# Point mutations in a nanobody designed against a DUF3168 protein

Target, a DUF3168 domain-containing protein from Burkholderiaceae: MPSVEGIVHGALKALADGRVYPDLAKTRAAVPYIVYQAVGGIDETTLSGADQLQNTRMQITVWAADRATASSLMQQIRNAMTAEPVRAVPIGAPVSEYEDDTKLYGSRLDFSVWWRP

Starting nanobody (VHH), numbered sequentially along the chain: QVQLQESGGGLVQPGGSLRLSCAASGFTFSDYAMSWVRQAPGEGREWVSSITSVGGTPVYADSVKGRFTIARDNVKNTLYLLMDSLKSDDTAVYYCAKVSFPDNSGYGKIYWGQGTQVTVSS

Structure prediction before any mutation:
Amino acid sequence: MPSVEGIVHGALKALADGRVYPDLAKTRAAVPYIVYQAVGGIDETTLSGADQLQNTRMQITVWAADRATASSLMQQIRNAMTAEPVRAVPIGAPVSEYEDDTKLYGSRLDFSVWWRP
Amino acid sequence: QVQLQESGGGLVQPGGSLRLSCAASGFTFSDYAMSWVRQAPGEGREWVSSITSVGGTPVYADSVKGRFTIARDNVKNTLYLLMDSLKSDDTAVYYCAKVSFPDNSGYGKIYWGQGTQVTVSS
Repeated sequence: MPSVEGIVHGALKALADGRVYPDLAKTRAAVPYIVYQAVGGIDETTLSGADQLQNTRMQITVWAADRATASSLMQQIRNAMTAEPVRAVPIGAPVSEYEDDTKLYGSRLDFSVWWRP
Repeated sequence: QVQLQESGGGLVQPGGSLRLSCAASGFTFSDYAMSWVRQAPGEGREWVSSITSVGGTPVYADSVKGRFTIARDNVKNTLYLLMDSLKSDDTAVYYCAKVSFPDNSGYGKIYWGQGTQVTVSS
């Protein structure tokens, strides 16, 4: 059974020319790119029992050279994450960010993801 | 204390309809996405449907899409599941579920109700 990170990666891998990374982008990653991470790590108490249904909060951030690209890619992320096979529920609305060190525009959205280990 | 109380289950014929309710208390209902999850006898739990805190675009498992409708009333603190075109495979105990993320962890702690039995039998 794929991990929740694997499920999310599979849903997003066609976006941003495949520049989809767990936790952190690789050094000097080309833009735009997507980063995903489970907020707070895996809850080990819910991994006992092979068929236990789980829910994970996944934080997904896009980084791009301009705001329009970041926003458009975030809409594509929302579409991919709420579609089959993931069928996640967005938590709130996208949050705009700007990273002064890289001069990149960000958009971040968390998703509630049901999955089985 | 989070409390979830399901009701509205029963015995119906194939093709019939039911409306399930889940009364919620002990938390700010309107701040949380809610879900329905079911468990057939001898099976693991199966996610059925989820809805955002404000009632936006709901999502459904393939097995129920087009037949079931999730809804919420944030004034009455109540979650609903409207089930149409019921099949024998829908026989299960239906739970409403609330997920919280303690300590900003990425993993949900799942709160369940007691469940309501739905039996689809000819």

Every structure and effect below came from a computer prediction of the interface, not from measurement.

1. V99S changed a CDR3 valine that rested against the target's Asn55 and Trp114. The variant was a far poorer predicted binder than the starting design, which remained the parent sequence. It could not be placed on the target with confidence. Serine is smaller and more polar than valine, so it probably deprived the tryptophan ring of hydrophobic cover.

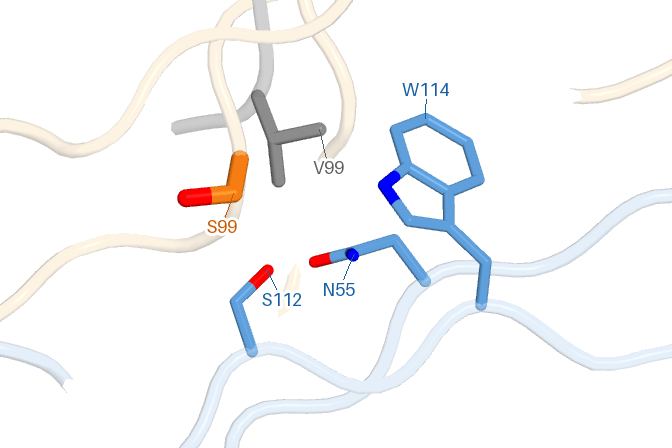
V99S with target Asn55, Ser112 and Trp114; in close-ups the old side chain is gray, the new one orange and target residues blue. Dashes in these pictures mark polar contacts in a single prediction; the text counts only contacts that most of the models share.

2. G106N added a side chain to a CDR3 glycine that only grazed target Val39, Gly40 and Gly41. The calculation was essentially indifferent, and the mutation was not kept. Asn106 lay against Val39 and formed a main-chain hydrogen bond with the Gly41 backbone. These gains may have been too small to outweigh the cost of taking polar groups out of water.

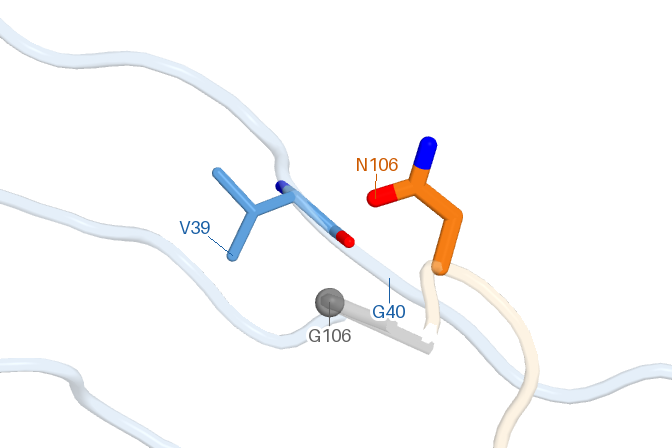
G106N beside target Val39 and Gly40, with the old binder laid onto the new pose.

3. I51A trimmed a CDR2 isoleucine that had marginal contact with target Val89. Predicted binding stayed about level, and the parent sequence was retained. Alanine made no consistent contact with the target, suggesting that the larger side chain had contributed little directly to the interface.

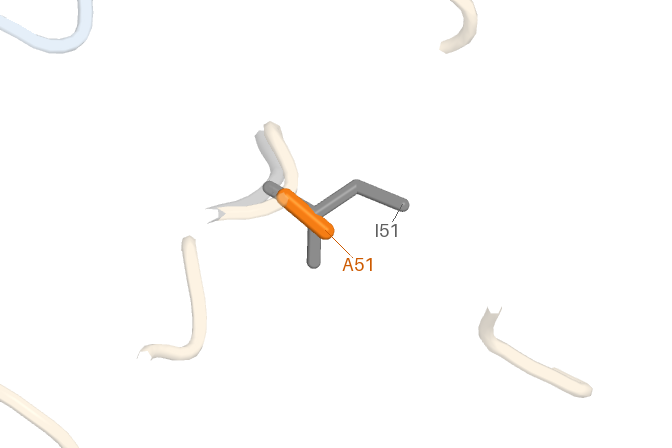
I51A, with no target residue close enough to be drawn.

4. Y107F removed the hydroxyl from a CDR3 tyrosine lying on Gly41 and Ile42 in a target loop. The variant performed much like the parent sequence in silico and was set aside. Phe107 touched Asp43 and Thr46 of the target instead. The hydroxyl seemed dispensable here, perhaps because the ring could find comparable packing nearby.

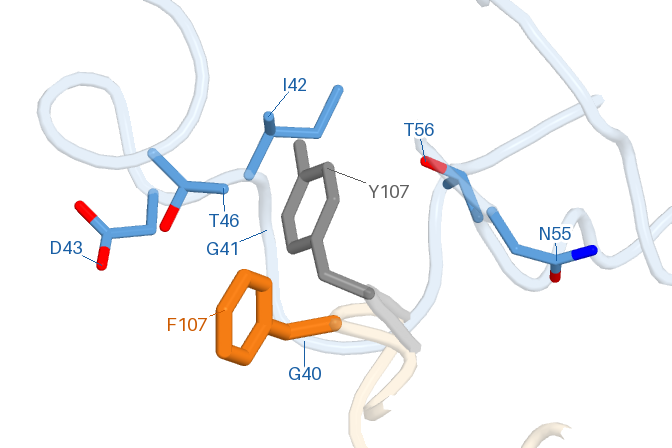
Y107F among target Gly40, Gly41, Ile42, Asp43, Thr46, Asn55 and Thr56.

5. G106W put the largest side chain on the CDR3 glycine that skimmed target residues Val39 to Gly41. The modelled interface neither improved nor deteriorated appreciably, so glycine stayed. Trp106 found no lasting partner on the target. There was apparently room for bulk at this position, but bulk alone added nothing.

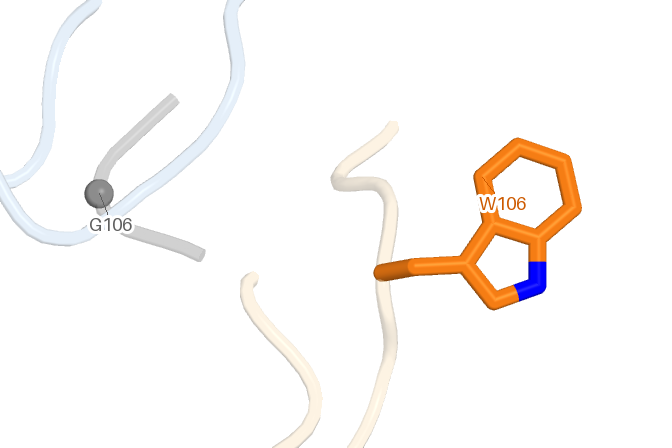
G106W, with the old binder laid onto the new pose and no target residue near enough to show.

6. S35V replaced a CDR1 serine that both touched target Trp114 and hydrogen-bonded to it. The calculation strongly disfavored the mutation, and it was dropped. No reliable binding pose emerged. Valine has no hydroxyl to maintain the hydrogen bond, and its branched side chain may also have crowded the tryptophan.

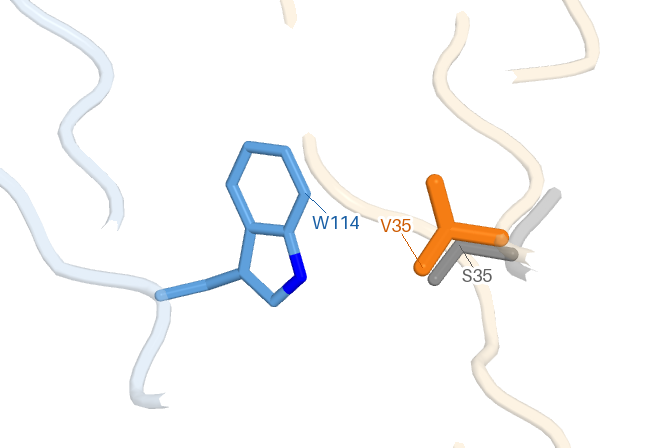
S35V next to target Trp114.

7. S35I exchanged the same serine, the hydrogen-bond partner of target Trp114, for isoleucine. This variant underperformed badly in silico, and Ser35 was retained. Its position on the target was again uncertain. The two steps suggested a need for a small polar residue, although they could not separate the lost hydrogen bond from the added volume.

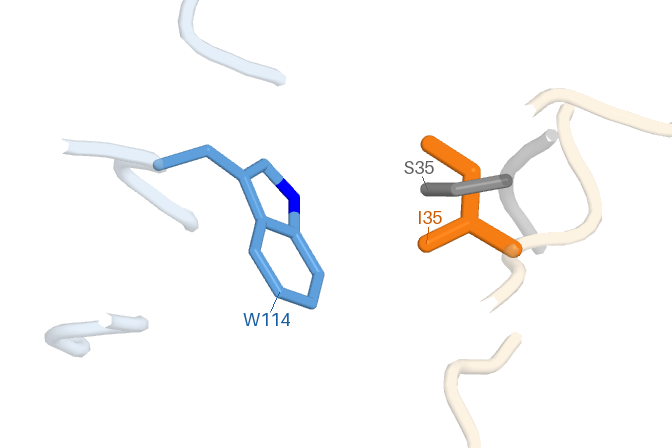
S35I next to target Trp114.

8. F101R put a positive charge in place of a CDR3 phenylalanine that sat on the target's strand residues Thr56, Arg57 and Ile91. The result was a much poorer predicted binder and was discarded. The prediction gave no trustworthy arrangement of the two proteins. Plausibly the new arginine was repelled by Arg57 while also giving up the ring's hydrophobic contact with Ile91.

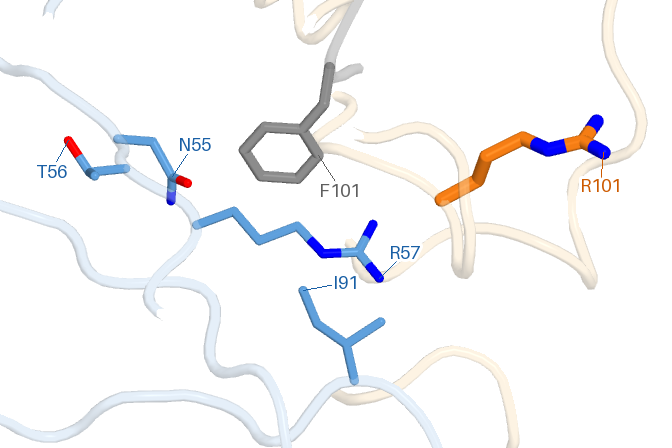
F101R laid onto the earlier design's pose, with target Asn55, Thr56, Arg57 and Ile91.

9. F101Y added a hydroxyl to that same ring over target Thr56, Arg57 and Ile91. The modelled interface improved, and this variant became the parent sequence. Tyr101 still leaned on Arg57 and Ile91 and now hydrogen-bonded to the target's Asn55 and Ser112. A tyrosine hydroxyl can both donate and accept hydrogen bonds, so it likely satisfied these polar neighbors while preserving the aromatic packing.

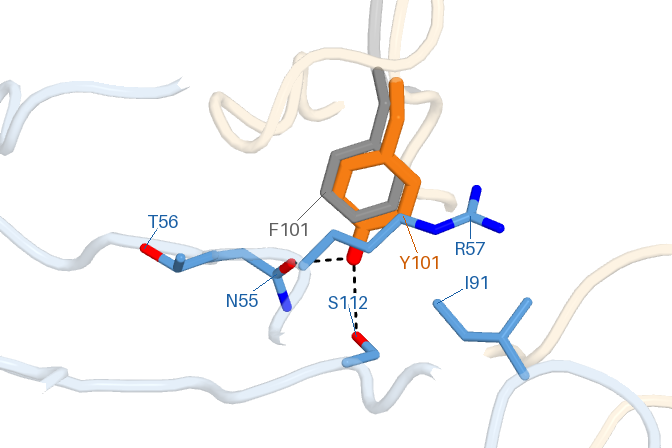
F101Y with target Asn55, Thr56, Arg57, Ile91 and Ser112.

10. N104L swapped a CDR3 asparagine, in faint contact with target Gly40, for a hydrophobic residue of similar size. Predicted binding was about unchanged, and the mutation was not carried forward. Leucine held no steady contact, but the pose shifted, bringing binder Tyr101 against target Ser112 and binder Ile110 against target Ile42. The rearrangement apparently offered no net advantage.

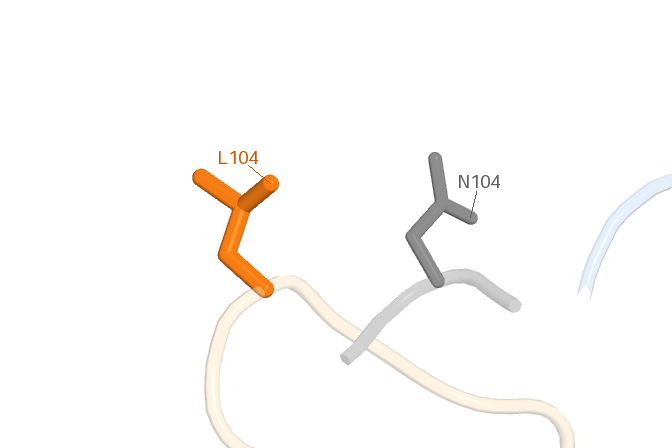
N104L, with the old binder laid onto the new pose and no target residue within drawing range.

11. V54D introduced a negative charge at a CDR2 valine that had no regular contact with the target. It was favored by the calculation and joined F101Y in the parent sequence. Asp54 made no steady contact either. Elsewhere, binder Arg45 gained a salt bridge to target Asp51, and binder Thr57 a hydrogen bond to target Arg78. The effect may have been indirect, since contacts at the mutated position did not explain it.

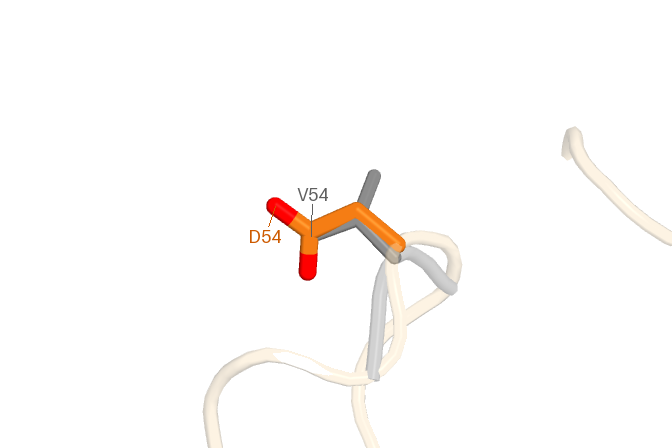
V54D, with no target residue close enough to be drawn.

12. V59W enlarged a CDR2 valine nestled against target Thr82, Arg87 and Val89. The modelled interface deteriorated sharply, so valine stayed. The variant had no dependable docked position. The likeliest reading is that valine already filled the available space, and an indole ring could not fit without pushing the proteins apart.

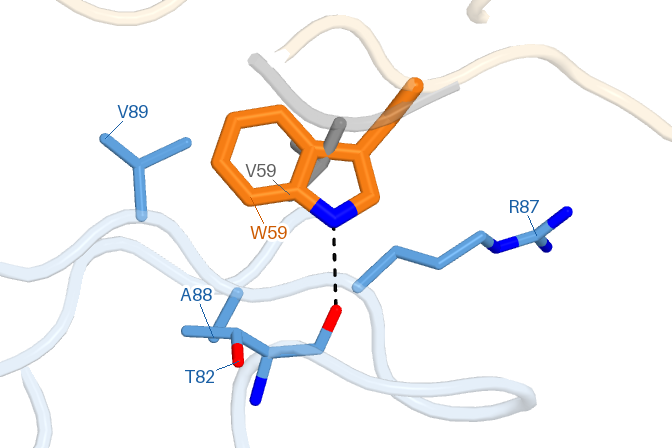
V59W with target Thr82, Arg87, Ala88 and Val89.

13. I51Y placed an aromatic ring at the CDR2 isoleucine that just brushed target Val89. The variant greatly underperformed the parent sequence in silico and was rejected. Tyr51 had no stable target contact. Binder Thr52 took up contact with target Val89 as binder Val59 lost it, and binder Ala97 came away from target Trp114. Since alanine had been tolerated, excess bulk probably disturbed the nanobody's own packing and distorted its binding face.

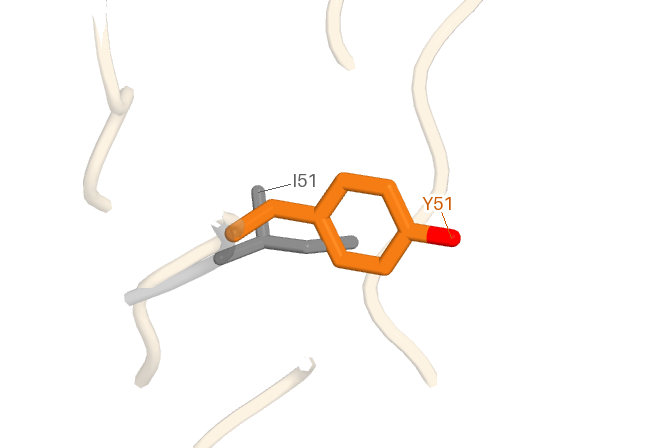
I51Y, with no target residue near enough to show.

14. G108D gave a carboxylate to a CDR3 glycine that lightly touched target Gly41 and Ile42. This made a poorer predicted binder and was not kept. Asp108 only skirted target Gly40, Gly41 and Asp43, while binder Thr52 picked up contact with target Val89. Repulsion from Asp43 may have contributed, as may the loss of glycine's compactness and backbone freedom.

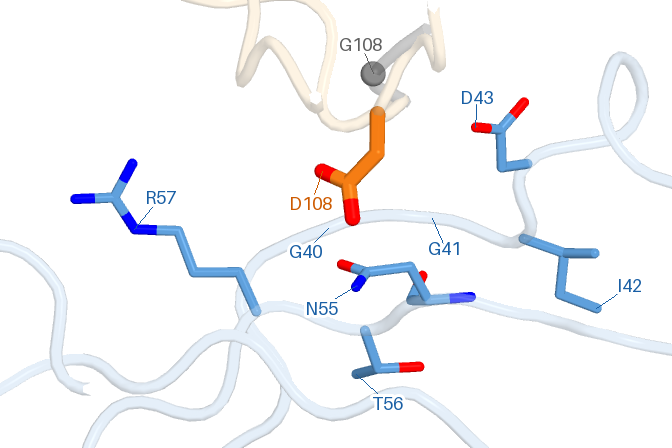
G108D with target Gly40 to Asp43 and Asn55 to Arg57.

15. G108Y put a large, uncharged ring on the same glycine near target Gly41 and Ile42. It was heavily disfavored by the calculation, leaving the parent sequence as it was. Tyr108 lay on target Gly40 and Gly41, but binder Arg45 lost both its packing and its salt bridge with target Asp51. Charge could not account for both results at this position, so the loop more likely needed glycine's small size or flexibility.

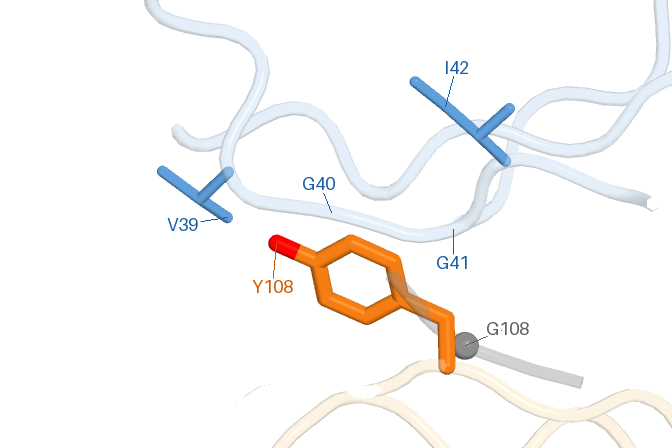
G108Y with target Val39, Gly40, Gly41 and Ile42.

16. G106R installed a long, positive side chain at the CDR3 glycine that sat loosely by target Val39, Gly40 and Gly41. The variant outperformed the parent sequence in silico and replaced it. Arg106 formed a salt bridge with Glu5 on a target helix and a backbone hydrogen bond to target Thr56. Binder Tyr101 gained packing against target Asn55, and binder Tyr107 against target Gln54 and Trp115. Binder Trp47 lost contact with target Leu53, and binder Thr57 its bond to target Arg78. Engaging Glu5 and Thr56, which neither asparagine nor tryptophan had done, probably helped seat CDR3.

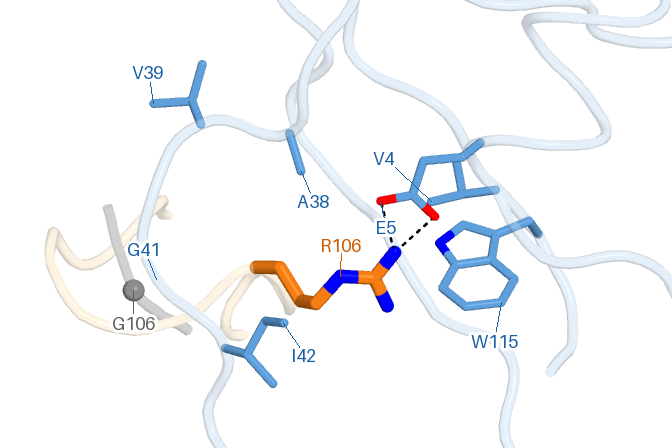
G106R with target Val4, Glu5, Ala38, Val39, Gly41, Ile42 and Trp115, the old binder laid onto the new pose.

17. I110L moved the branch point of a CDR3 side chain that pressed on target Gln54 and Trp114. The modelled interface deteriorated severely, and isoleucine was retained. Leu110 touched target Ile42 instead, and the pose shifted. Binder Tyr101 moved onto target Gly40 and Gly41, losing its packing with Asn55 and Ile91 and its hydrogen bond to Ser112, although binder Thr57 regained its bond to target Arg78. Isoleucine's particular shape seemed to hold CDR3 in register, something similar hydrophobicity could not replace.

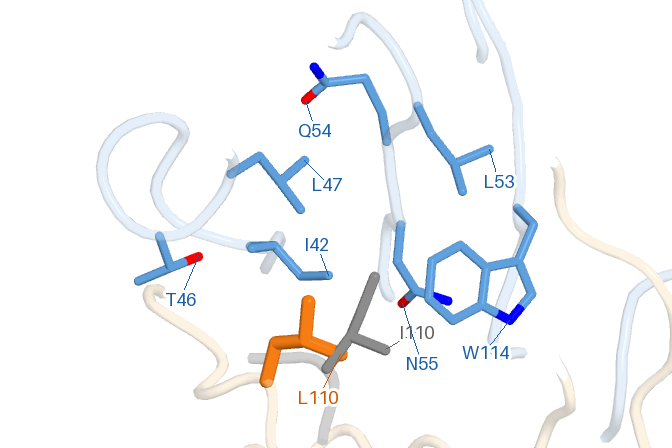
I110L with target Ile42, Thr46, Leu47, Leu53, Gln54, Asn55 and Trp114.

18. T52I substituted a larger, nonpolar residue for a CDR2 threonine resting on target Pro90. The calculation disfavored it, and threonine stayed. Ile52 touched both Val89 and Pro90 of the target, and binder Tyr60 gained a backbone hydrogen bond to target Arg87. These added contacts did not explain the decline; possibly threonine's hydroxyl or smaller size suited the CDR2 loop itself.

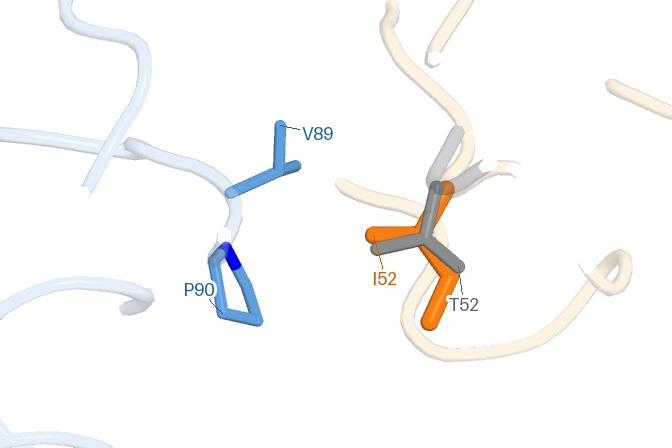
T52I with target Val89 and Pro90.

19. R106Y replaced the CDR3 arginine that had a salt bridge to target Glu5 and a backbone hydrogen bond to target Thr56. The two designs were roughly tied in silico, so arginine remained. Tyr106 kept the backbone bond, hydrogen-bonded to Glu5, and packed against target Val4, Glu5, Ala38, Gly41, Ile42, Asp43 and Trp115. A positive charge was therefore apparently not essential, as a neutral hydrogen bond with broad packing could stand in for it.

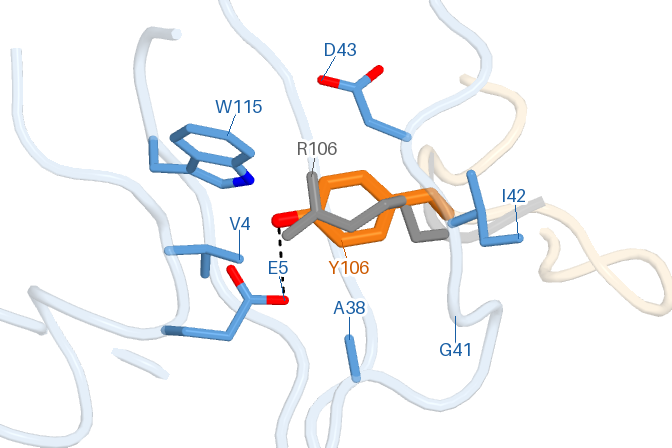
R106Y with target Val4, Glu5, Ala38, Gly41, Ile42, Asp43 and Trp115.

The best design overall was the one from step 16, carrying V54D+F101Y+G106R. It was a far better predicted binder than the starting nanobody, and its interface was modelled with confidence.

Final sequence: QVQLQESGGGLVQPGGSLRLSCAASGFTFSDYAMSWVRQAPGEGREWVSSITSDGGTPVYADSVKGRFTIARDNVKNTLYLLMDSLKSDDTAVYYCAKVSYPDNSRYGKIYWGQGTQVTVSS

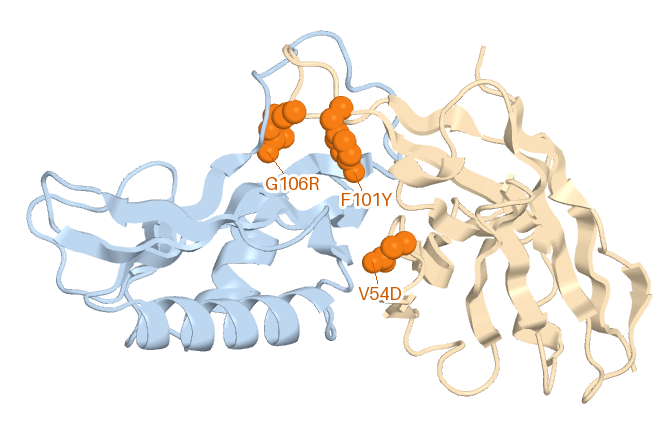
The whole final complex, with the target pale blue, the binder pale orange and the side chains that differ from the start as orange spheres.

The predictions favored a binder that fitted closely around target Trp114. In the final model, binder Ser35, Val37, Trp47, Ala97, Val99, Ile110 and Trp112 all touched that residue. Those that were mutated were demanding: the calculation preferred a small hydrogen-bonding serine at 35, a compact hydrophobic valine at 99, and isoleucine over its isomer leucine at 110.

Elsewhere in CDR3, the predictions favored side chains that reached polar partners. Position 101 did best with tyrosine, whose ring covered target Arg57 and Ile91 while it hydrogen-bonded to Asn55 and Ser112. Position 106 benefited from a long hydrogen-bond donor that engaged target Glu5, either arginine or tyrosine. Tyrosine and phenylalanine served about equally at 107 in the starting design, and glycine was preferred at 108. In CDR2, the favored residues were valine at 59 against target Thr82, Arg87 and Val89, threonine at 52 against target Pro90, and aspartate at 54, whose benefit appeared to be indirect.

The changes to avoid, by the same predictions, were branched hydrophobic residues at binder position 35, serine at 99, arginine at 101, large rings at 51 or 59, isoleucine at 52, and added side chains at 108. Extra contacts alone were a poor guide, since several variants touched more of the target at the mutated position and were still no better, or poorer, as predicted binders.